# An antibody Fv against a DUF1653 domain-containing protein

The target, a DUF1653 domain-containing protein from Pseudomonadota: MLSNVPAASAESTPEIEAFRPGVYRHYKGNCYLALGIARADETNEPVVVYTRLYPREGLPMSTRLLRIWNEPVMTESGPVPRFTYIGHTTPAA

The starting Fv, numbered sequentially along each chain: VH: EVKLQESGPSLVKPSQTLSLTCSVTGDSVSNDGWSWIRQFPGNRLEYMGFVNQQNIKLYNPSLKSRISITRDTSKNQYYLDLNSVTTEDTAVYYCANMDGAYWGQGTTVTVSS VL: DIELTQSPATLSVTPGNSVSISCRASQSYKDWDGRDGLFWYQQKSHESPRLLIKYATTLESGIPSRFSGSGSGTDFTLSINSVETEDLAVYFCQQDSDKIDTFGGGTKLEIK

The predicted pose of the binder on its target:
């Protein structure tokens, strides 16, 4: 059970306001369409609602905690965003 | 069709650097992510690391700072350098794309005095 | 690291019968899109691995439909319906998560 946070600040944090819907590339290479931010009922935390842009069986839409979405990943090339915003269209194939 | 071919020495002395090349045909090396995987005697597979379309690299922590994976888009190749090898690095070395759909034939490397 | 345990280590089968190979992850994991990133490979003697199943359940193009994958979470299964003599091989599972990939120890399929 997560503790309560002040209600007003949860909906208007800088991370939520800076979020840009659109196409992102994961650091492993695949692209996703991020539709927006939702509130997870169980935890009251912001999640990114997104769908994959490559074929795979099963439900295409998923959620990821916004803080994990924005988390830098340590790689041999230094810290990189887990998801990098690339615009409103996929890269040319 | 995408095809991958490993090349490099088959015998390396302990403490030297193992250097392998993967030549890619049928697609540009800049259009996919590329991995090195090795198979020890007794069939155990170990994922060594990757370099992706954005030149982002991730290595197996067990190889620590001994490993380097790089690519050369003008030659359409990517490379493995493994420093300070020991007999425990004796294995078949494979190049592969990150989806696992394309593998080279593998090259056997023996580390021996 | 996520450890993958395959069982059995060796499996003998008469052609025409069906078999199942288990792969168990040491912990639940999700791949980079929140799904089960589990892959199955076939490796025949003196050959490189050949991808059979991706993302736990999706059959790779060109692979016979007698192969199928199932499972989720920590428990995954490769099934071979009506085994053929050409299926003599070692079978490996591989996980693809937000951590470095790992492989199972392999299951050797022998044909009686």
């Amino acid at each position: 059970m997560l503790s309560n946070v002040p209600a007003a600040s949860a909906e208007s944090t800088p991370e939520i306001e800076a979020f840009r819907p659109g196409v992102y590339r994961h650091y492993k290479g695949n692209c996703y369409l991020a539709l927006g931010i939702a509130r997870a009922d169980e935890t009251n935390e912001p999640v990114v609602v997104y769908t994959r842009l490559y074929p795979r069986e099963g439900l295409p839409m998923s959620t990821r905690l916004l803080r994990i979405w924005n988390e830098p990943v340590m790689t041999e090339s230094g810290p990189v965003p887990r998801f990098t915003y690339i615009g409103h269209t996929t890269p040319a194939a | 069709e995408v095809k991958l071919q490993e090349s490099g020495p088959s015998l390396v002395k302990p403490s030297q650097t193992l250097s392998l090349t993967c030549s890619v045909t049928g697609d540009s090396v800049s259009n996919d992510g590329w991995s090195w995987i090795r198979q020890f005697p007794g069939n155990r597979l170990e994922y060594m690391g990757f370099v992706n379309q954005q030149n982002i690299k991730l290595y197996n922590p067990s190889l620590k700072s001994r490993i380097s994976i790089t690519r050369d888009t003008s030659k359409n190749q990517y490379y493995l350098d493994l420093n300070s090898v020991t007999t425990e690095d004796t294995a078949v070395y494979y190049c592969a794309n990150m989806d696992g759909a394309y593998w080279g034939q593998g090259t056997t490397v023996t580390v021996s005095s | 690291d996520i450890e993958l345990t395959q069982s059995p280590a060796t499996l003998s089968v008469t052609p025409g019968n069906s078999v199942s190979i288990s792969c168990r992850a040491s912990q639940s994991y999700k791949d980079w899109d929140g799904r089960d990133g589990l892959f199955w490979y076939q490796q025949k003697s003196h050959e490189s691995p050949r991808l059979l199943i991706k993302y736990a359940t999706t059959l790779e193009s060109g692979i016979p439909s007698r192969f199928s994958g199932s499972g989720s979470g920590t428990d995954f299964t490769l099934s071979i319906n009506s085994v053929e003599t050409e299926d003599l091989a070692v079978y490996f599972c591989q996980q693809d998560s937000d951590k470095i990939d790992t492989f199972g120890g392999g299951t050797k399929l022998e044909i009686k």

Every structure and binding outcome here was predicted by computation, and none was measured.

## The light-chain loops and CDR-H2

The first mutant swapped light-chain Asp31 to Tyr and Asp101 to Glu, and the predicted call was far worse. The aspartates had formed salt bridges with target Arg56 and Lys28, respectively. One swap removed a charge and the other extended its reach, but the complex could not be modelled reliably enough to show what gave way. The starting design remained the parent.

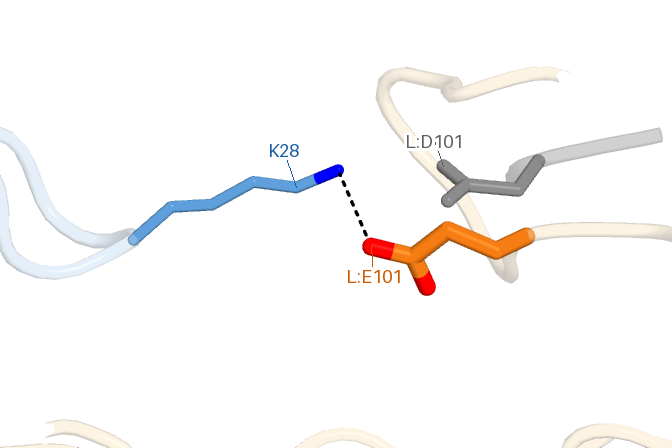
Light-chain Asp101 to Glu beside target Lys28, with the old side chain gray, the new one orange and the target blue. In every panel, a dashed line is a polar contact in that particular model; the text follows the consensus of the predictions, so the two can differ.

With heavy-chain Phe50 to Trp and Lys57 to Tyr, the modelled interaction was essentially unaffected, and neither swap was kept. Trp50 still lay against target Lys28 and also reached Tyr27, while heavy-chain Met98 lost its contact. Tyr57 retained the backbone-to-backbone hydrogen bond with target Glu76, a bond that needs no lysine side chain.

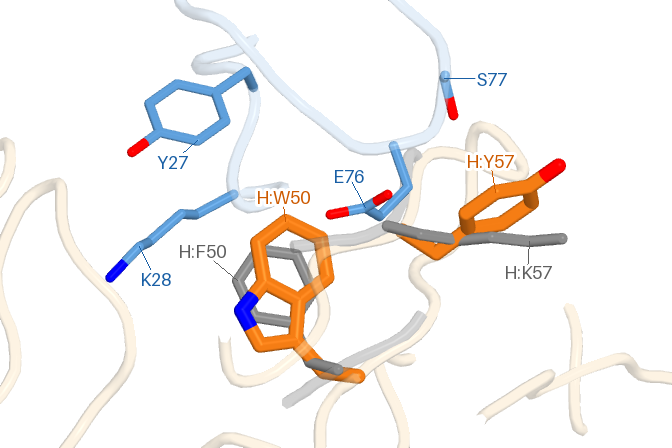
Heavy-chain Lys57 to Tyr and Phe50 to Trp, with target Tyr27, Lys28, Glu76 and Ser77.

The mutant carrying heavy-chain Leu58 to Ile and light-chain Arg35 to Asp was predicted to bind more strongly, and became the parent. Leu58 had only grazed the target, whereas the β-branched isoleucine nestled against target Tyr27 and Thr75. Arg35 had touched target Arg56 and Leu59, but placed its positive charge near target Arg52. Asp35 made no steady contact, so any benefit there probably came from relieving repulsion. Either swap could account for the gain.

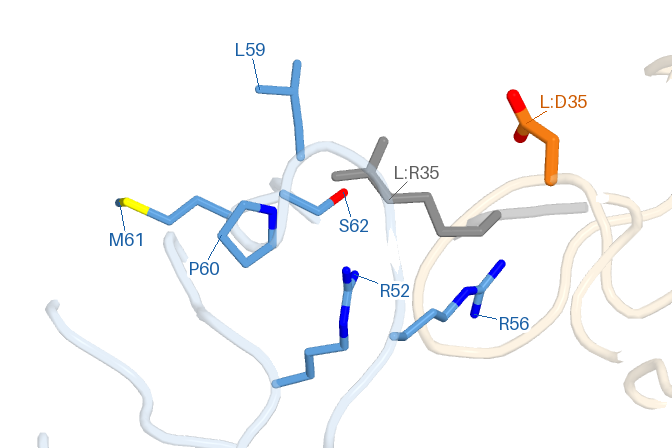
Light-chain Arg35 to Asp near target Arg52, Arg56 and Leu59.

## The heavy chain along target Tyr27, Lys28 and Glu76

For heavy-chain Asn31 to Tyr and Ile58 to His, the prediction was worse. Position 31 had little contact before or after. His58 still met target Thr75, but both it and heavy-chain Ile56 were out of contact with target Tyr27, suggesting that a polar ring suited this patch less well than an aliphatic branch.

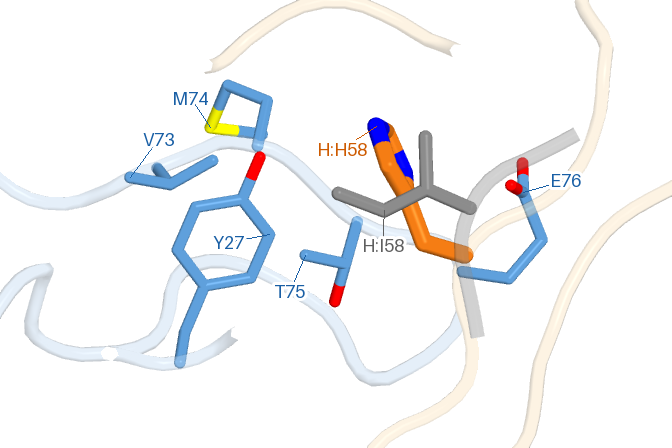
Heavy-chain Ile58 to His, with target Tyr27 and Val73 through Glu76.

Swapping heavy-chain Lys57 to Pro and Tyr59 to Asn disfavoured the computed interaction. Both positions let go of target Glu76, and the backbone hydrogen bond disappeared. Proline has no amide hydrogen and constrains the main chain, while asparagine offers much less surface than tyrosine, so either could have loosened this edge.

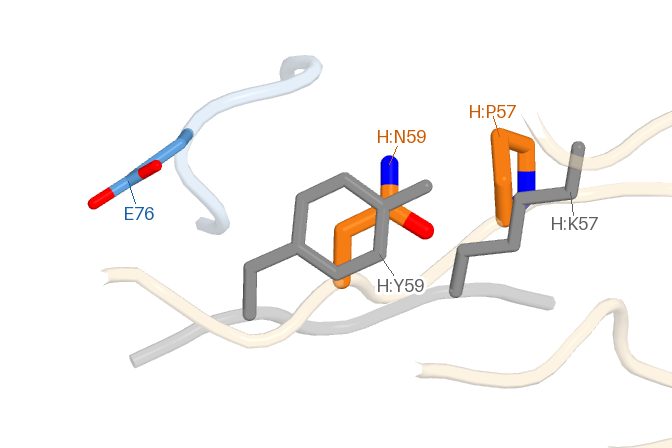
Heavy-chain Lys57 to Pro and Tyr59 to Asn beside target Glu76.

With heavy-chain Ile56 to Met and Ile58 to Met, the Fv was expected to bind far less strongly than the parent. Both isoleucines had rested on target Tyr27 and Thr75. Flexible methionines may have failed to reproduce that compact surface, though no dependable structure emerged to test the idea.

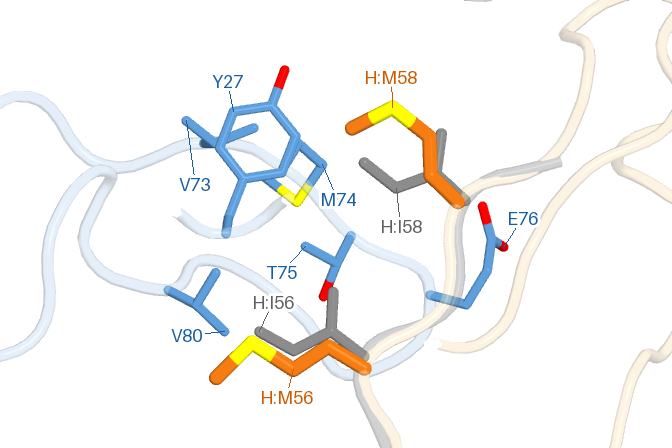
Heavy-chain Ile56 to Met and Ile58 to Met near target Tyr27, Thr75 and Val80.

Heavy-chain Phe50 to Val with Met98 to Ser drew a worse prediction. The original side chains had both leaned against target Lys28, and neither short replacement held a contact. Lysine has a long hydrocarbon stem beneath its charge, and uncovering it plausibly carried a cost.

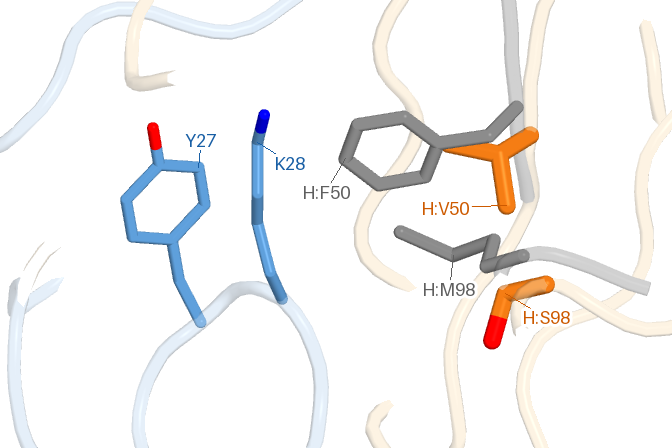
Heavy-chain Phe50 to Val and Met98 to Ser, with target Tyr27 and Lys28.

## CDR-L1 and target Arg56

Under heavy-chain Phe50 to Ile and light-chain Asp31 to Tyr, the modelled interaction was strongly disfavoured. This removed both the ring against target Lys28 and a carboxylate paired with target Arg56. The Fv could not be placed with confidence, as in the earlier light-chain Tyr31 mutant, but that tyrosine was never tested alone.

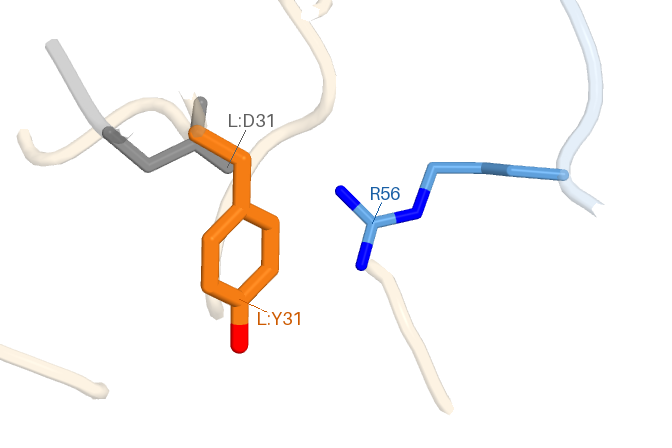
Light-chain Asp31 to Tyr beside target Arg56.

The mutant with light-chain Asp31 to Gly and Lys99 to Glu was predicted to bind about as strongly as the parent, which was retained. Gly31 gave up the salt bridge to target Arg56, but its backbone bonded to target Arg64. Glu99 only brushed target Lys28, while light-chain Asp98 gained a salt bridge to target Arg64. The Asp31 charge therefore looked dispensable when other contacts could compensate.

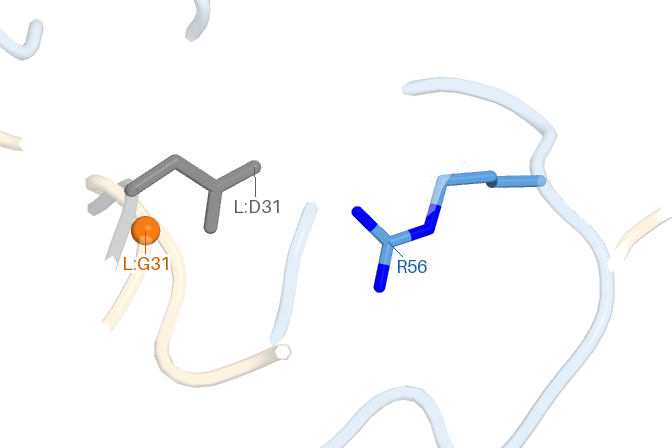
Light-chain Asp31 to Gly beside target Arg56.

## CDR-L3 and CDR-H2 around target Tyr27

For heavy-chain Ile58 to Val and light-chain Asp98 to Thr, the computed call was worse. Valine, one carbon smaller, kept target Thr75 but no longer reached Tyr27. Thr98 bonded to that tyrosine through its own backbone, but being neutral could not replace the salt bridge to target Arg82. Both losses may have mattered.

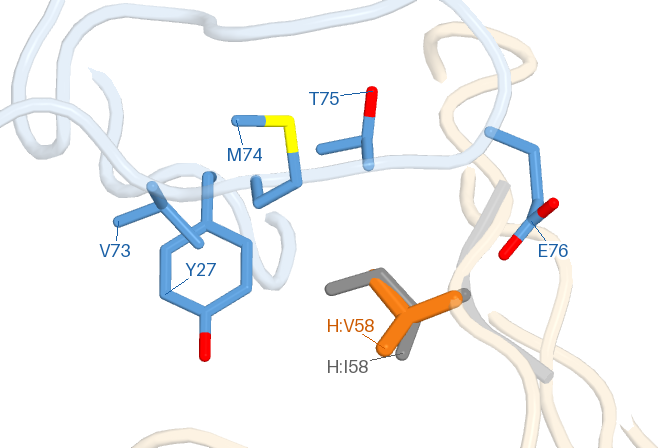
Heavy-chain Ile58 to Val, with target Tyr27 and Val73 through Glu76.

Heavy-chain Tyr59 to Arg with light-chain Asp98 to Glu disfavoured the predicted interaction. The contacts did not readily explain this: Arg59 added a salt bridge to target Glu76, and Glu98 kept the one to target Arg82. Target Tyr27 did lose its contact with heavy-chain Ile56 and its hydrogen bond to the side chain at light-chain 98.

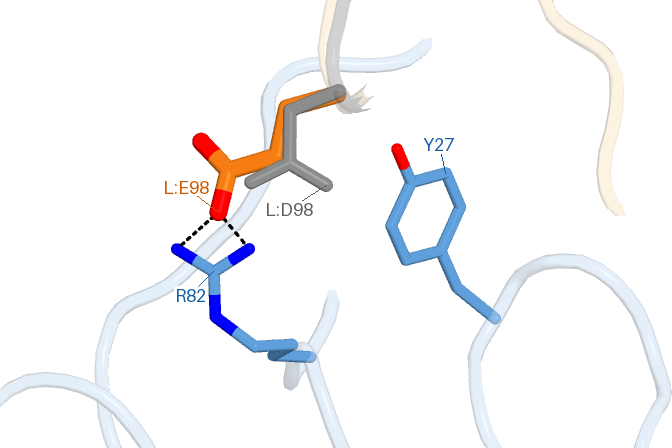
Light-chain Asp98 to Glu, with target Tyr27 and Arg82.

With heavy-chain Asn52 to Thr and light-chain Ser97 to Gly, modelled binding was stronger, and both swaps passed into the parent. Asn52 had hydrogen-bonded to the backbone of target Tyr27; Thr52 instead sat against target Lys28. Gly97 preserved its backbone bond to that lysine, and light-chain Tyr55 gained a hydrogen bond to target Arg56. Closer packing around the lysine or a more pliable CDR-L3 could have helped.

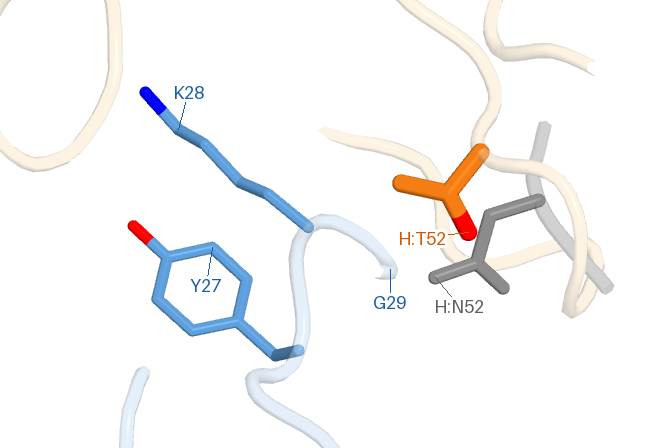
Heavy-chain Asn52 to Thr beside target Tyr27, Lys28 and Gly29.

## The surroundings of target Lys28

Heavy-chain Phe50 to Asp with light-chain Asp31 to Glu came out far worse in prediction, yielding no trustworthy complex. Asp31 had engaged target Arg56 and Arg64, and glutamate kept its charge while adding length. An aspartate might seem a natural partner for target Lys28, but it removed the aromatic surface on which the lysine had rested, perhaps the more disruptive change.

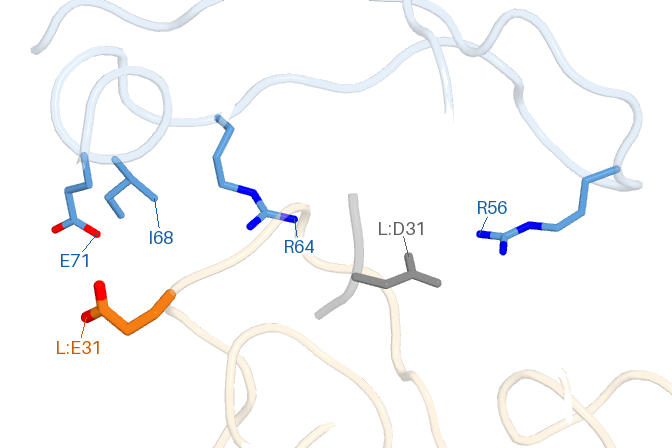
Light-chain Asp31 to Glu, with the mutant laid onto the parent's pose, near target Arg56, Arg64, Ile68 and Glu71.

Under heavy-chain Thr52 to Val and Tyr59 to Leu, the computed interaction was disfavoured. Val52 still touched target Lys28 and Leu59 still touched target Glu76, so the contacts left the result unexplained. Both swaps removed a hydroxyl, possibly a poor trade beside charged residues.

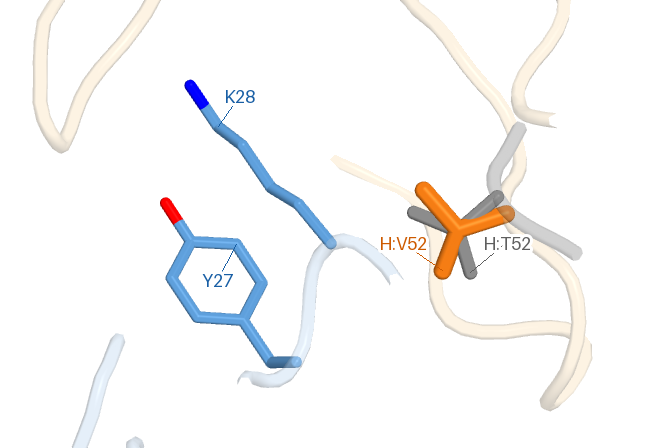
Heavy-chain Thr52 to Val, with target Tyr27 and Lys28.

The mutant bearing heavy-chain Ala101 to Asp and light-chain Asp96 to Glu was predicted to bind more strongly, and took over as parent. Neither new side chain steadily touched the target, and the Asp96 salt bridge to target Lys28 was lost. The benefit was presumably indirect: light-chain Lys99 gained hydrogen bonds to target Lys28 and Met74, and the backbone of heavy-chain Tyr59 gained one to target Glu76. Which swap caused the adjustment was unresolved.

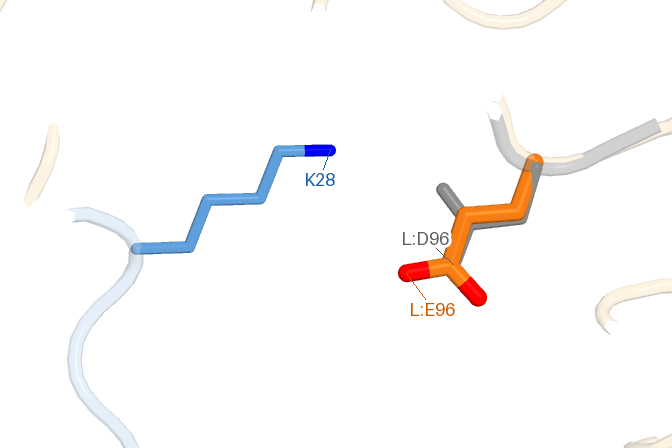
Light-chain Asp96 to Glu beside target Lys28.

## Target Met74, Glu76 and Arg25

For light-chain Asp31 to Glu and Lys99 to Arg, the predicted call was worse. Glu31 kept its backbone bond to target Arg64 but lost the salt bridge to Arg56. Lys99 had lain against target Val73 and bonded to Lys28 and Met74, whereas arginine merely skimmed the surface. With both charges conserved, side-chain length and shape were the likely problem.

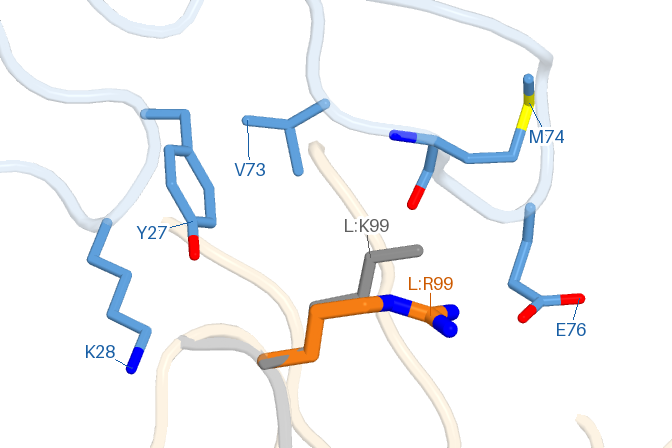
Light-chain Lys99 to Arg among target Tyr27, Lys28, Val73, Met74 and Glu76.

Swapping heavy-chain Gln54 to Glu and Tyr59 to His disfavoured the modelled interaction. Glu54 added a salt bridge to the existing contact with target Arg25, but His59 lost hold of target Glu76. Heavy-chain Phe50 also came away from target Lys28, and heavy-chain Ile56 from target Tyr27 and Thr75. The new charge pair apparently could not repay those losses.

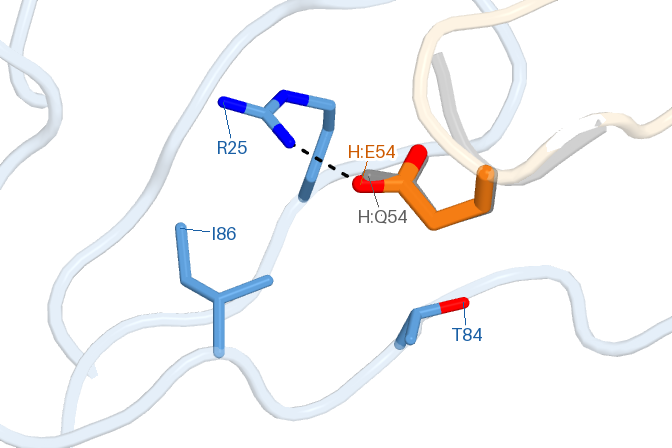
Heavy-chain Gln54 to Glu, with the parent laid onto the mutant's pose, near target Arg25, Thr84 and Ile86.

## The interface as a whole

The best design carried heavy-chain Asn52 to Thr, Leu58 to Ile and Ala101 to Asp, with light-chain Arg35 to Asp, Asp96 to Glu and Ser97 to Gly. It was predicted to be far better than the start, and its interface was modelled with moderate confidence.

Its sequence: VH: EVKLQESGPSLVKPSQTLSLTCSVTGDSVSNDGWSWIRQFPGNRLEYMGFVTQQNIKIYNPSLKSRISITRDTSKNQYYLDLNSVTTEDTAVYYCANMDGDYWGQGTTVTVSS VL: DIELTQSPATLSVTPGNSVSISCRASQSYKDWDGDDGLFWYQQKSHESPRLLIKYATTLESGIPSRFSGSGSGTDFTLSINSVETEDLAVYFCQQEGDKIDTFGGGTKLEIK

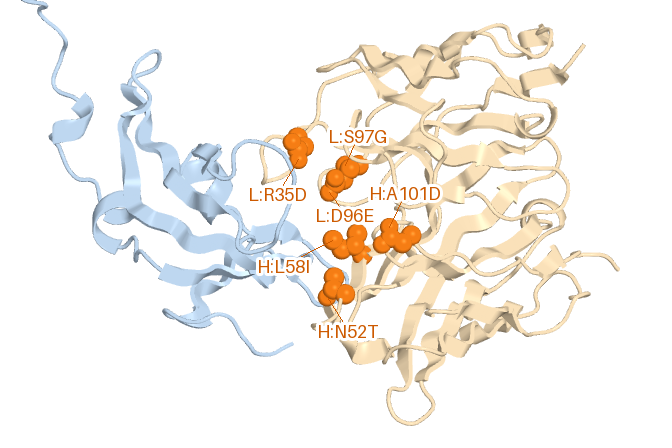
The whole final complex, with the target pale blue, the Fv pale orange and the side chains that differ from the start as orange spheres.

Because the swaps came in pairs, preferences at single positions remained inferences. On the heavy chain, the predictions favoured an aromatic residue at 50 and methionine at 98 against target Lys28, with threonine at 52. They also favoured isoleucines at heavy-chain 56 and 58 against target Tyr27 and Thr75. Target Glu76 was best served by tyrosine at heavy-chain 59 and a backbone free to hydrogen-bond at 57.

On the light chain, the predictions favoured aspartates facing the target's arginines. In the final model Asp31, Asp33 and Asp35 all paired with target Arg56, and Asp98 with target Arg82. Light-chain Trp32, never varied, lay among target His26, Tyr32, Ile68 and Phe83. Light-chain Gly97 and Lys99 held target Lys28 through their backbones, with the Lys99 side chain reaching target Met74.

The changes to avoid, as far as the predictions went, were arginine at light-chain 35, larger side chains at light-chain 31, loss of the ring at heavy-chain 50, proline at heavy-chain 57 and replacement of heavy-chain Tyr59. An added salt bridge did not rescue mutants that lost packing around target Tyr27 and Lys28.